Designing an antibody Fv against a phosphatase domain

An acidic loop next to a partly nonpolar stretch of helix poses a mixed chemical problem: any carboxylate a binder buries needs a polar partner, while the hydrocarbon beside it needs a close fit. This site belongs to a phosphotyrosine protein phosphatase I domain-containing protein. All structures here are computed, and each effect reflects a model's assessment of the interface rather than a measurement.

Target: MRNFLFVCSQNKLRSPTAEQIFADVEGIEVSSAGTNHDAENPLTDELVDWADTIFVMERAHRNKVQRHFRRSLNGKRIVCLEIPDDYDFMQPELVALLKARMARHLPVAPPVG

Starting Fv: VH: QVQLKQSDAELVKPGASVKISCKASGYDFTEYAIHWVKQKPEQGLDWIGYILLIDDSIKYNEKFKDKVTLTADKSSSTASMHLNSLTSEDSAVYFCKRHSYRDAYWGQGTTLTVSS VL: DILMTQSHKFMSTSVGDRVSITCKASQDVKNLLAWYQQKPGRSPKVLIYSASSRATGVPDRFTGSGSGTDFTLTISNVQSEDLTDYFCQQSLGGTITFGVGTKLELK

Computed backbone of the complex, before any changes:
């Protein structure tokens, strides 16, 4: 079981879309947060500690997480998905892009024998 | 600048088929869906569906799934809507559109007239 | 399917007045609501996206408000060019539903 945390600025569009579309993937637990103090679910040291891998949408998010949560990061991997702020919540383009950029990070389903 | 240029108006007989095209320019055609919308005179807008090349997905409004086939050609940046078995109920203006978070981009519309 | 209801198909007003056009969704669409203006023979033009944000080049007299299920487009200081059709659009989940439209007419 691996804990994946999705992070954007406001936690209204990109990171909640990621949380929703990957919610039922076997082998992972998902959550989402925002880097801004007024985000829907603001990022905390507790969330960073919980995550095994942190997925940010843009480089600016990675920089902000590294700057403000250095103590809790403790060498954890931060992956930047490079998804711009161009999409509504659950917009098909955003869903497709998230699935594509996350494919290499998701658990491989065991072969049905 | 984003532009969607649609094919010319069509006058066709009942029972025929027609193709309406939408040529995109000013952005990477493969990164955004092309949506199709029907507007009959004095009536509202009906969403037909979209085609999206990121994941090769096509989604239809159930109302249109037996009437319409959506295709796209990456090399010409052109989306097409094929309508079959035309009746007078298919007479409408058809739009293509590209959804954007902050904007919407619409083609100029293609008038289809099905007349016996 | 999410039904979008505009309760008034026609509304009468005068130049200089303030008018409010309403749109109700059959379920929560968050702020994924756009308002469009359409003049005869023309393509729709977006006025408001995300329920309350004005699109580029849209005059300040157009204001969007609401969230969830109840949305309002308000036109202050109505101009003669504003006497045309208005409709809402929801886009939650990648499907699109339109309101039937409200035609704004001279009183």

H: and L: mark the binder's heavy and light chains, each numbered sequentially, and unprefixed residues belong to the target. Each mutant is built on the running best and compared with it.

1. H:Y32M/H:R102Y/L:G93S. In CDR-H1, H:Y32 rests against Y87 and E93. H:R102 in CDR-H3 makes a salt bridge and a hydrogen bond to D85, the latter to its backbone, while L:G93 in CDR-L3 grazes M90. Predicted affinity falls, and the mutant has no reliable pose. Losing the charge opposite D85 is a plausible cause, though the missing ring at H:32 could also matter.

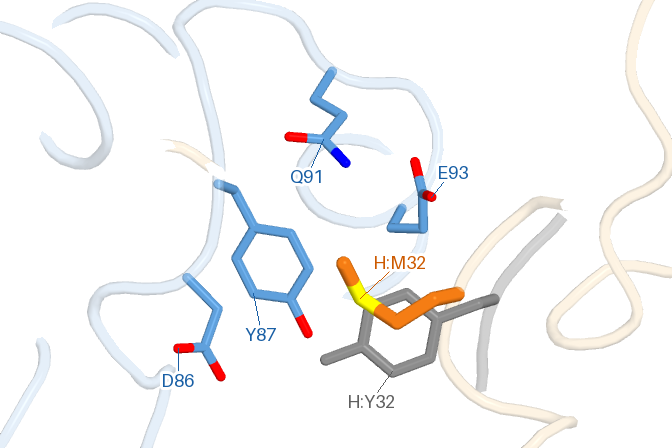
H:Y32M near D86, Y87, Q91 and E93, with the old side chain gray, the new one orange and target residues blue. Throughout, dashed lines are the polar contacts of just the one model drawn; the discussion ignores those that don't recur across predictions.

2. H:Y101Q/L:G93L. H:Y101 in CDR-H3 lies against L13, D86, Y87 and D88, and L:G93 is at the edge, by M90. Predicted affinity falls sharply. The model cannot place this mutant with confidence. Glutamine probably replaces little of the ring's packing and brings no compensating charge, although the leucine may share the blame.

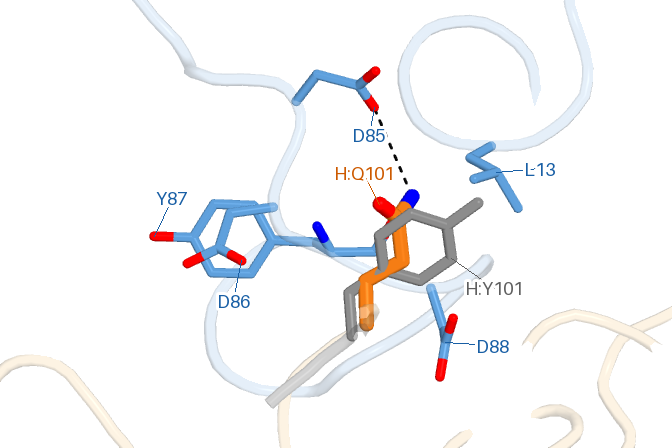
H:Y101Q beside L13 and the D85 to D88 loop.

3. H:L52I/H:H99P/H:Y101R. H:L52 in CDR-H2 covers P92 and E93, H:H99 hydrogen-bonds to D88 and leans on Q91, and H:Y101 lies along L13 and the acidic loop. Predicted affinity rises, making this the running best. H:R101 keeps the tyrosine's packing partners, adds a salt bridge to D85 and hydrogen-bonds through its backbone to D86. H:I52 keeps the leucine's contacts, while H:P99 gives up the bond to D88. Elsewhere, H:E31 gains a backbone hydrogen bond to Y87 and a salt bridge to the target's R101, and H:A33 trades its hydrogen bond to E93 for packing. Arginine's long stem and positive tip seem well suited to this loop, but the mutations are not tested separately.

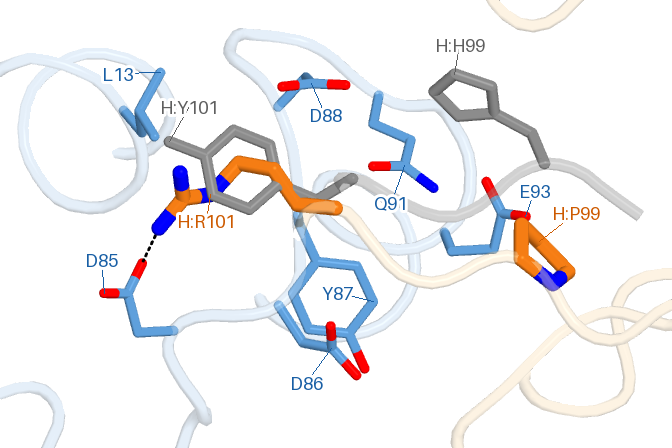
H:Y101R and H:H99P with L13, D85 to D88, Q91 and E93.

4. H:R98L/H:S100N/H:R102I. All three positions face aspartates: H:R98 forms a salt bridge with D86, H:S100 hydrogen-bonds to it, and H:R102 pairs with D85. The result is a large fall in predicted affinity, with no dependable pose. Hydrocarbon in place of the arginines probably leaves these carboxylates poorly compensated.

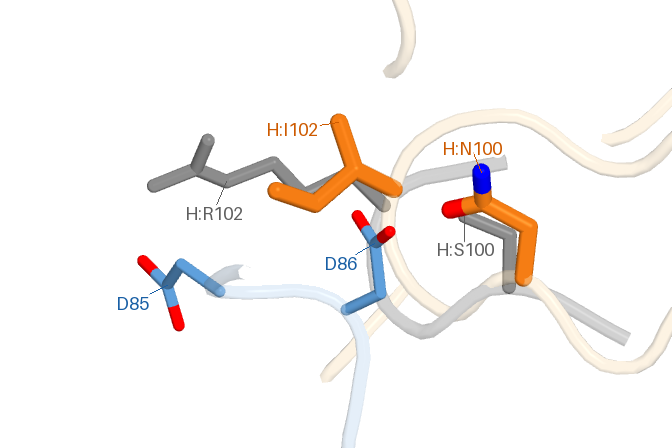
H:R102I and H:S100N next to D85 and D86.

5. H:I52K/H:P99K/H:S100N. H:I52 sits on P92 and E93, H:P99 brushes Q91 and E93, and H:S100 bonds to D86. Predicted affinity falls steeply, and the binding geometry becomes uncertain. Added positive charge is apparently not enough, even on an acidic site. Lysine may suit the proline surface poorly, and asparagine may not reproduce the serine's bond.

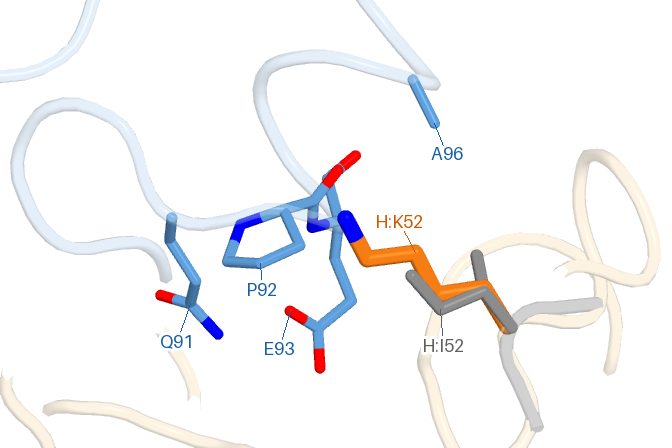
H:I52K near Q91, P92, E93 and A96, with the mutant overlaid on the earlier pose.

6. L:S52T/L:G93N. L:S52 in CDR-L2 has no stable contact with the target, and L:G93 just reaches P92. Predicted affinity rises, and both mutations carry forward. Neither new side chain adds a contact. Instead, H:E31 now packs against P84, L97 and the target's R101, while H:I54 leaves E93. The effect may be indirect, as the local contacts do not explain it.

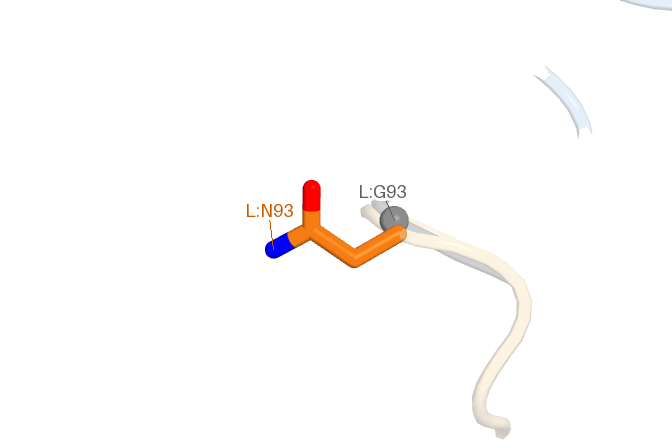
L:G93N, with no target residue near enough to be drawn.

7. H:I54Y/H:R101V. H:I54 in CDR-H2 covers A96, L97 and A100 on the helix. H:R101 packs on L13, D86 and D88, pairs with D85, and hydrogen-bonds to D86 and Y87. Predicted affinity falls a long way, and no convincing pose emerges. Valine has neither arginine's reach nor its charge, and tyrosine may be too bulky against the helix.

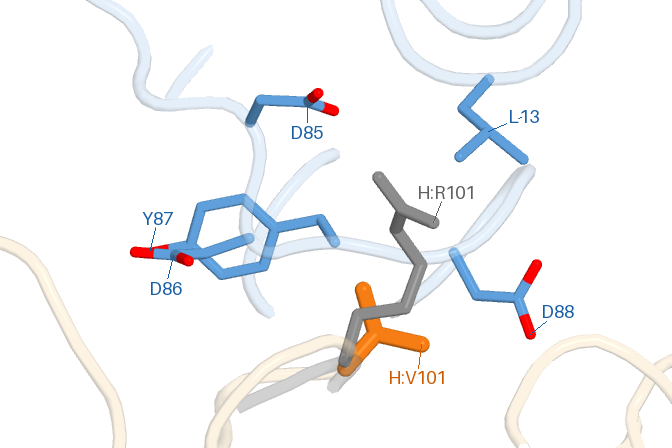
H:R101V facing L13 and D85 to D88.

8. H:P99H/H:R101Y. Both positions return to their starting residues, replacing a proline that skims D86, Q91 and E93 and the arginine that pairs with D85. Predicted affinity falls markedly. H:Y101 still packs on the loop and keeps the backbone bonds to D86, but the salt bridge is gone, and H:H99 does not regain its bond to D88. Packing also thins at H:E31 and H:I54. This supports the proline and arginine as a pair, with charge a likely part of their advantage.

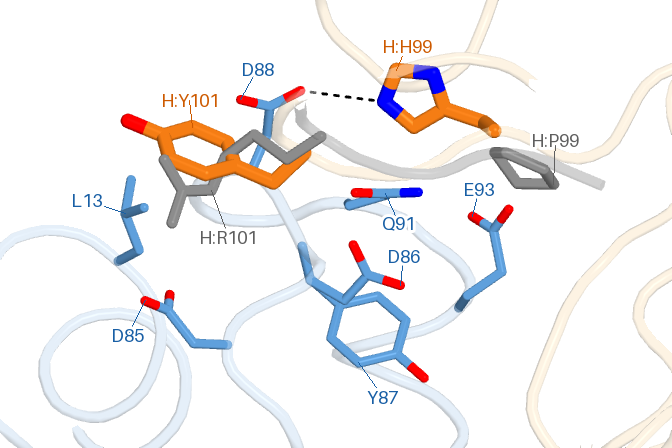
H:R101Y and H:P99H with L13, D85 to D88, Q91 and E93.

9. H:I54V/L:S91H/L:T95R. H:I54 lies on A96, L97 and A100, whereas L:S91 and L:T95 in CDR-L3 make no lasting contact. Predicted affinity is essentially unchanged, so the running best stands. L:H91 gains a hydrogen bond to D88, H:V54 no longer reaches A100, and L:R95 finds no partner. H:I52 picks up A96 as H:E31 loses L97. These small gains and losses may cancel.

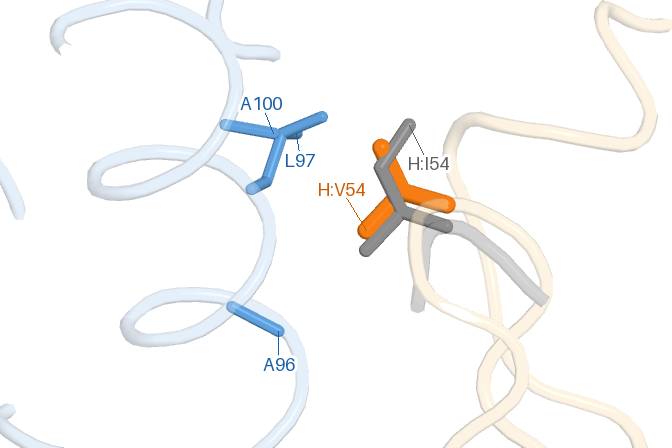
H:I54V against A96, L97 and A100.

10. H:I52F/H:R98N/L:G94V. H:I52 rests on P92 and E93, H:R98 pairs with D86, and L:G94 grazes P92. A large fall in predicted affinity follows, without a trustworthy pose. Asparagine cannot supply the salt bridge, and the larger side chains may crowd P92.

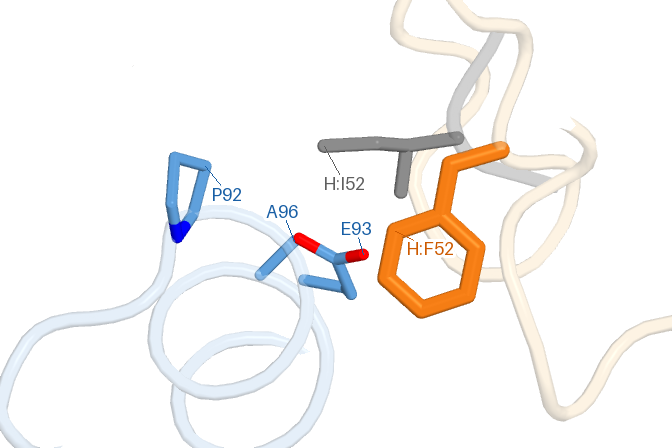
H:I52F near P92, E93 and A96, with the mutant overlaid on the earlier pose.

11. H:I54R/H:R98Y. The isoleucine covers A96, L97 and A100, and the arginine pairs with D86. Predicted affinity falls heavily, and the model settles on no clear pose. Charge now sits over a nonpolar patch and is missing opposite an aspartate, and either mismatch could be responsible.

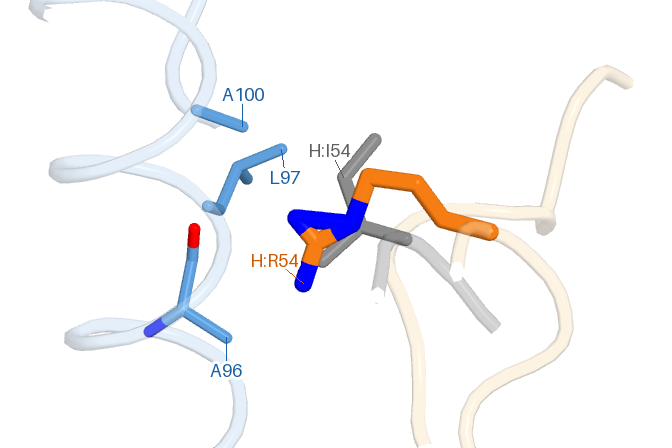
H:I54R by A96, L97 and A100, with the mutant superposed on the earlier pose.

12. H:P99M/L:N93M. H:P99 lightly touches D86, Q91 and E93, and L:N93 does the same at P92. Predicted affinity falls. Both methionines remain marginal contacts, and H:E31 loses its packing on the target's R101. Proline may help by constraining the shape of CDR-H3, but the light-chain mutation clouds that inference.

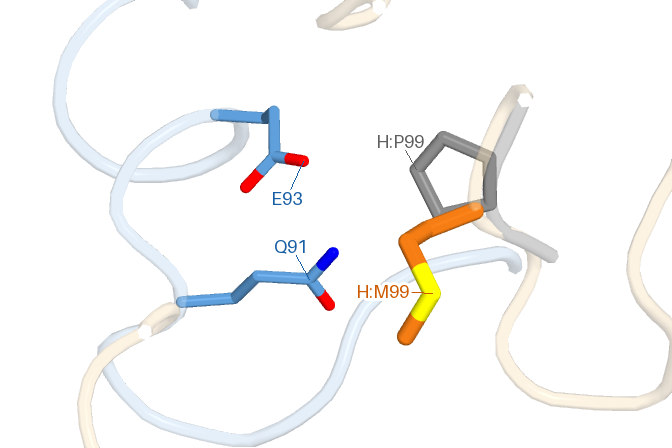
H:P99M beside Q91 and E93.

13. H:Y32V/H:Y50R/H:P99V. H:Y32 hydrogen-bonds to D86 and packs on D86 and Y87. H:Y50 in CDR-H2 skims P92, and H:P99 skims D86, Q91 and E93. Predicted affinity falls sharply, leaving the pose unresolved. Valine at H:32 lacks both ring and hydroxyl, a likely cost alongside any change in loop shape from removing the proline.

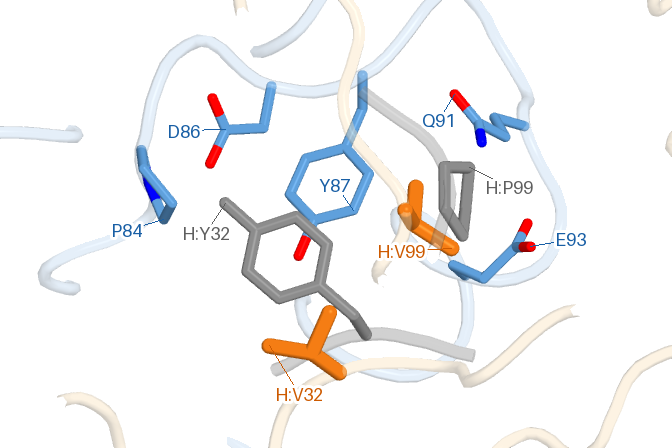
H:Y32V and H:P99V near P84, D86, Y87, Q91 and E93.

14. H:Y50L/H:I52W/H:R102E. H:Y50 grazes P92, H:I52 packs on P92 and E93, and H:R102 engages D85. Predicted affinity falls substantially. The Fv is modelled in a different pose, with H:W52 against H37, P42 and F69, H:L50 just reaching T44, and H:E102 without a steady partner. Repulsion from D85 and excess bulk over P92 could each disfavor the original site.

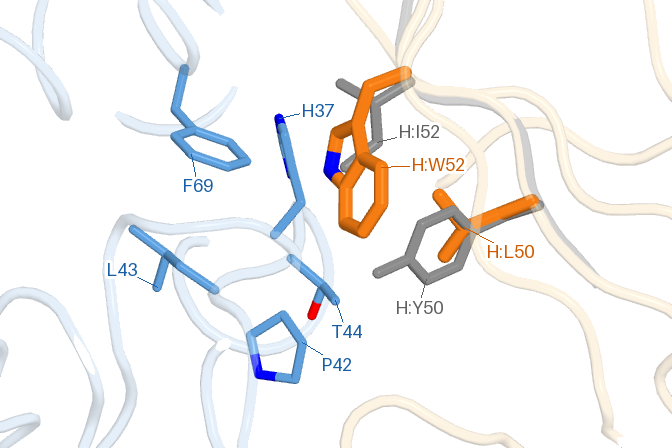
H:I52W and H:Y50L with H37, P42, L43, T44 and F69, the earlier binder superposed on the mutant's pose.

15. H:I54V/H:D103N/L:S91H. H:I54 covers A96, L97 and A100, while neither H:D103 in CDR-H3 nor L:S91 holds a steady contact. Predicted affinity rises, and this becomes the running best. H:V54 keeps A96 and L97, L:H91 hydrogen-bonds to D88, and H:N103 still has no regular partner. Mutant 9 had the same valine and histidine without a gain, which points to H:D103N or to the absence of L:T95R. Removing a negative charge near an acidic surface could help even without contact.

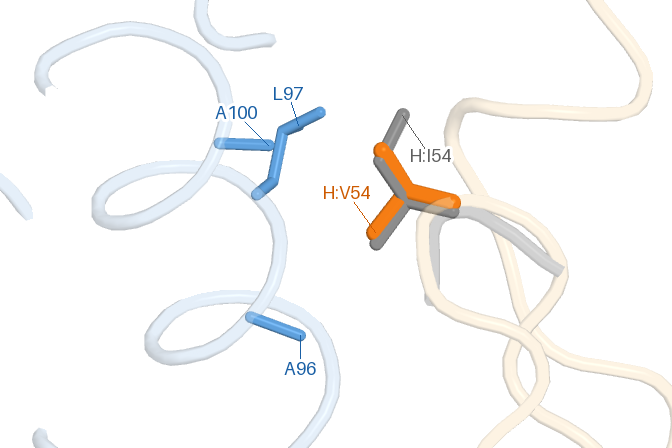
H:I54V over A96, L97 and A100.

16. H:V54I/L:T52S/L:H91S. These reversions replace the valine on A96 and L97, a threonine with no stable contact, and the histidine bonded to D88. Predicted affinity holds about level, and the running best is kept. H:I54 regains A100, while L:S91 loses the bond to D88. Unless their effects offset one another, these choices matter little, which fits a role for the retained H:N103 and L:N93.

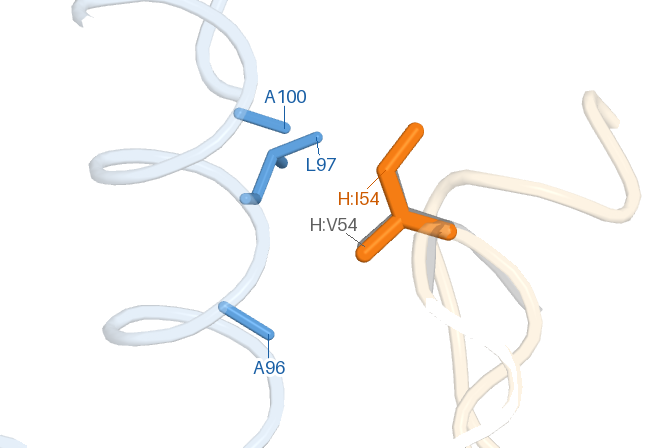
H:V54I with A96, L97 and A100.

17. H:Y50S/H:R98S/L:L32G. H:Y50 brushes P92, H:R98 pairs with D86, and L:L32 in CDR-L1 packs on D88. Predicted affinity falls steeply, and no pose can be assigned confidently. Shortening all three side chains probably strips away both packing and charge pairing. Every replacement of H:R98 accompanies a large predicted loss, though always with other mutations present.

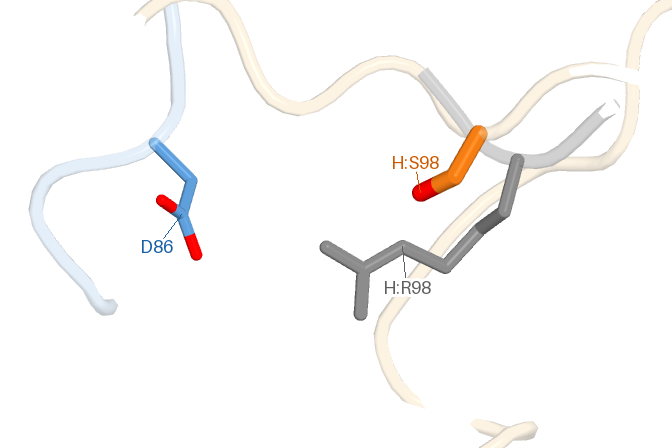
H:R98S opposite D86.

The best design overall is mutant 15, which carries H:L52I/H:I54V/H:H99P/H:Y101R/H:D103N and L:S52T/L:S91H/L:G93N. Its interface is modelled confidently, and its predicted affinity is far above that of the starting Fv.

Final Fv: VH: QVQLKQSDAELVKPGASVKISCKASGYDFTEYAIHWVKQKPEQGLDWIGYIILVDDSIKYNEKFKDKVTLTADKSSSTASMHLNSLTSEDSAVYFCKRPSRRNAYWGQGTTLTVSS VL: DILMTQSHKFMSTSVGDRVSITCKASQDVKNLLAWYQQKPGRSPKVLIYSATSRATGVPDRFTGSGSGTDFTLTISNVQSEDLTDYFCQQHLNGTITFGVGTKLELK

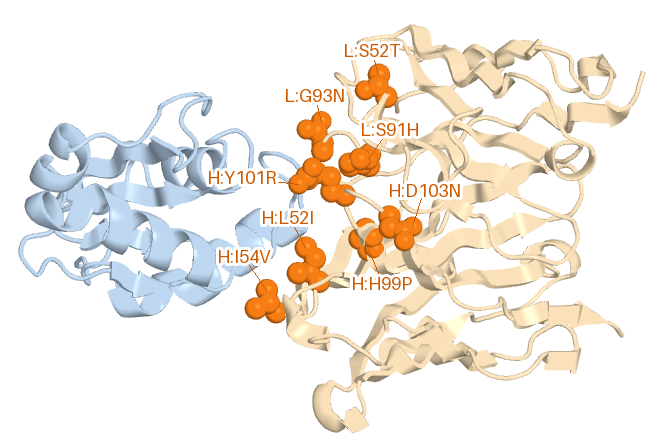
The whole final complex, with the target pale blue, the binder pale orange and side chains that differ from the start as orange spheres.

The predictions favor a basic CDR-H3 against the acidic loop. H:R101 and H:R102 pair with D85, while H:R98 pairs with D86, supported by the hydroxyls of H:S100 and H:Y32. H:R101 and H:Y32 also provide packing along the loop. Proline at H:99 and neutral asparagines at H:103 and L:93 belong to the favored combination, though their individual contributions remain uncertain.

On the helix, the predictions favor modest aliphatic side chains: isoleucine at H:52 over P92 and E93, and valine or isoleucine at H:54 over A96 and L97. H:E31 supplies a negative charge for the target's R101, and H:A33 and H:H35 meet E93. L:L32 packs on D88, where the hydrogen bond from L:H91 appears optional.

The changes to avoid, judging from mutants that each combine several, are removing or reversing the CDR-H3 positive charges, giving up the tyrosine at H:32, and putting aromatic or charged side chains at H:52 and H:54.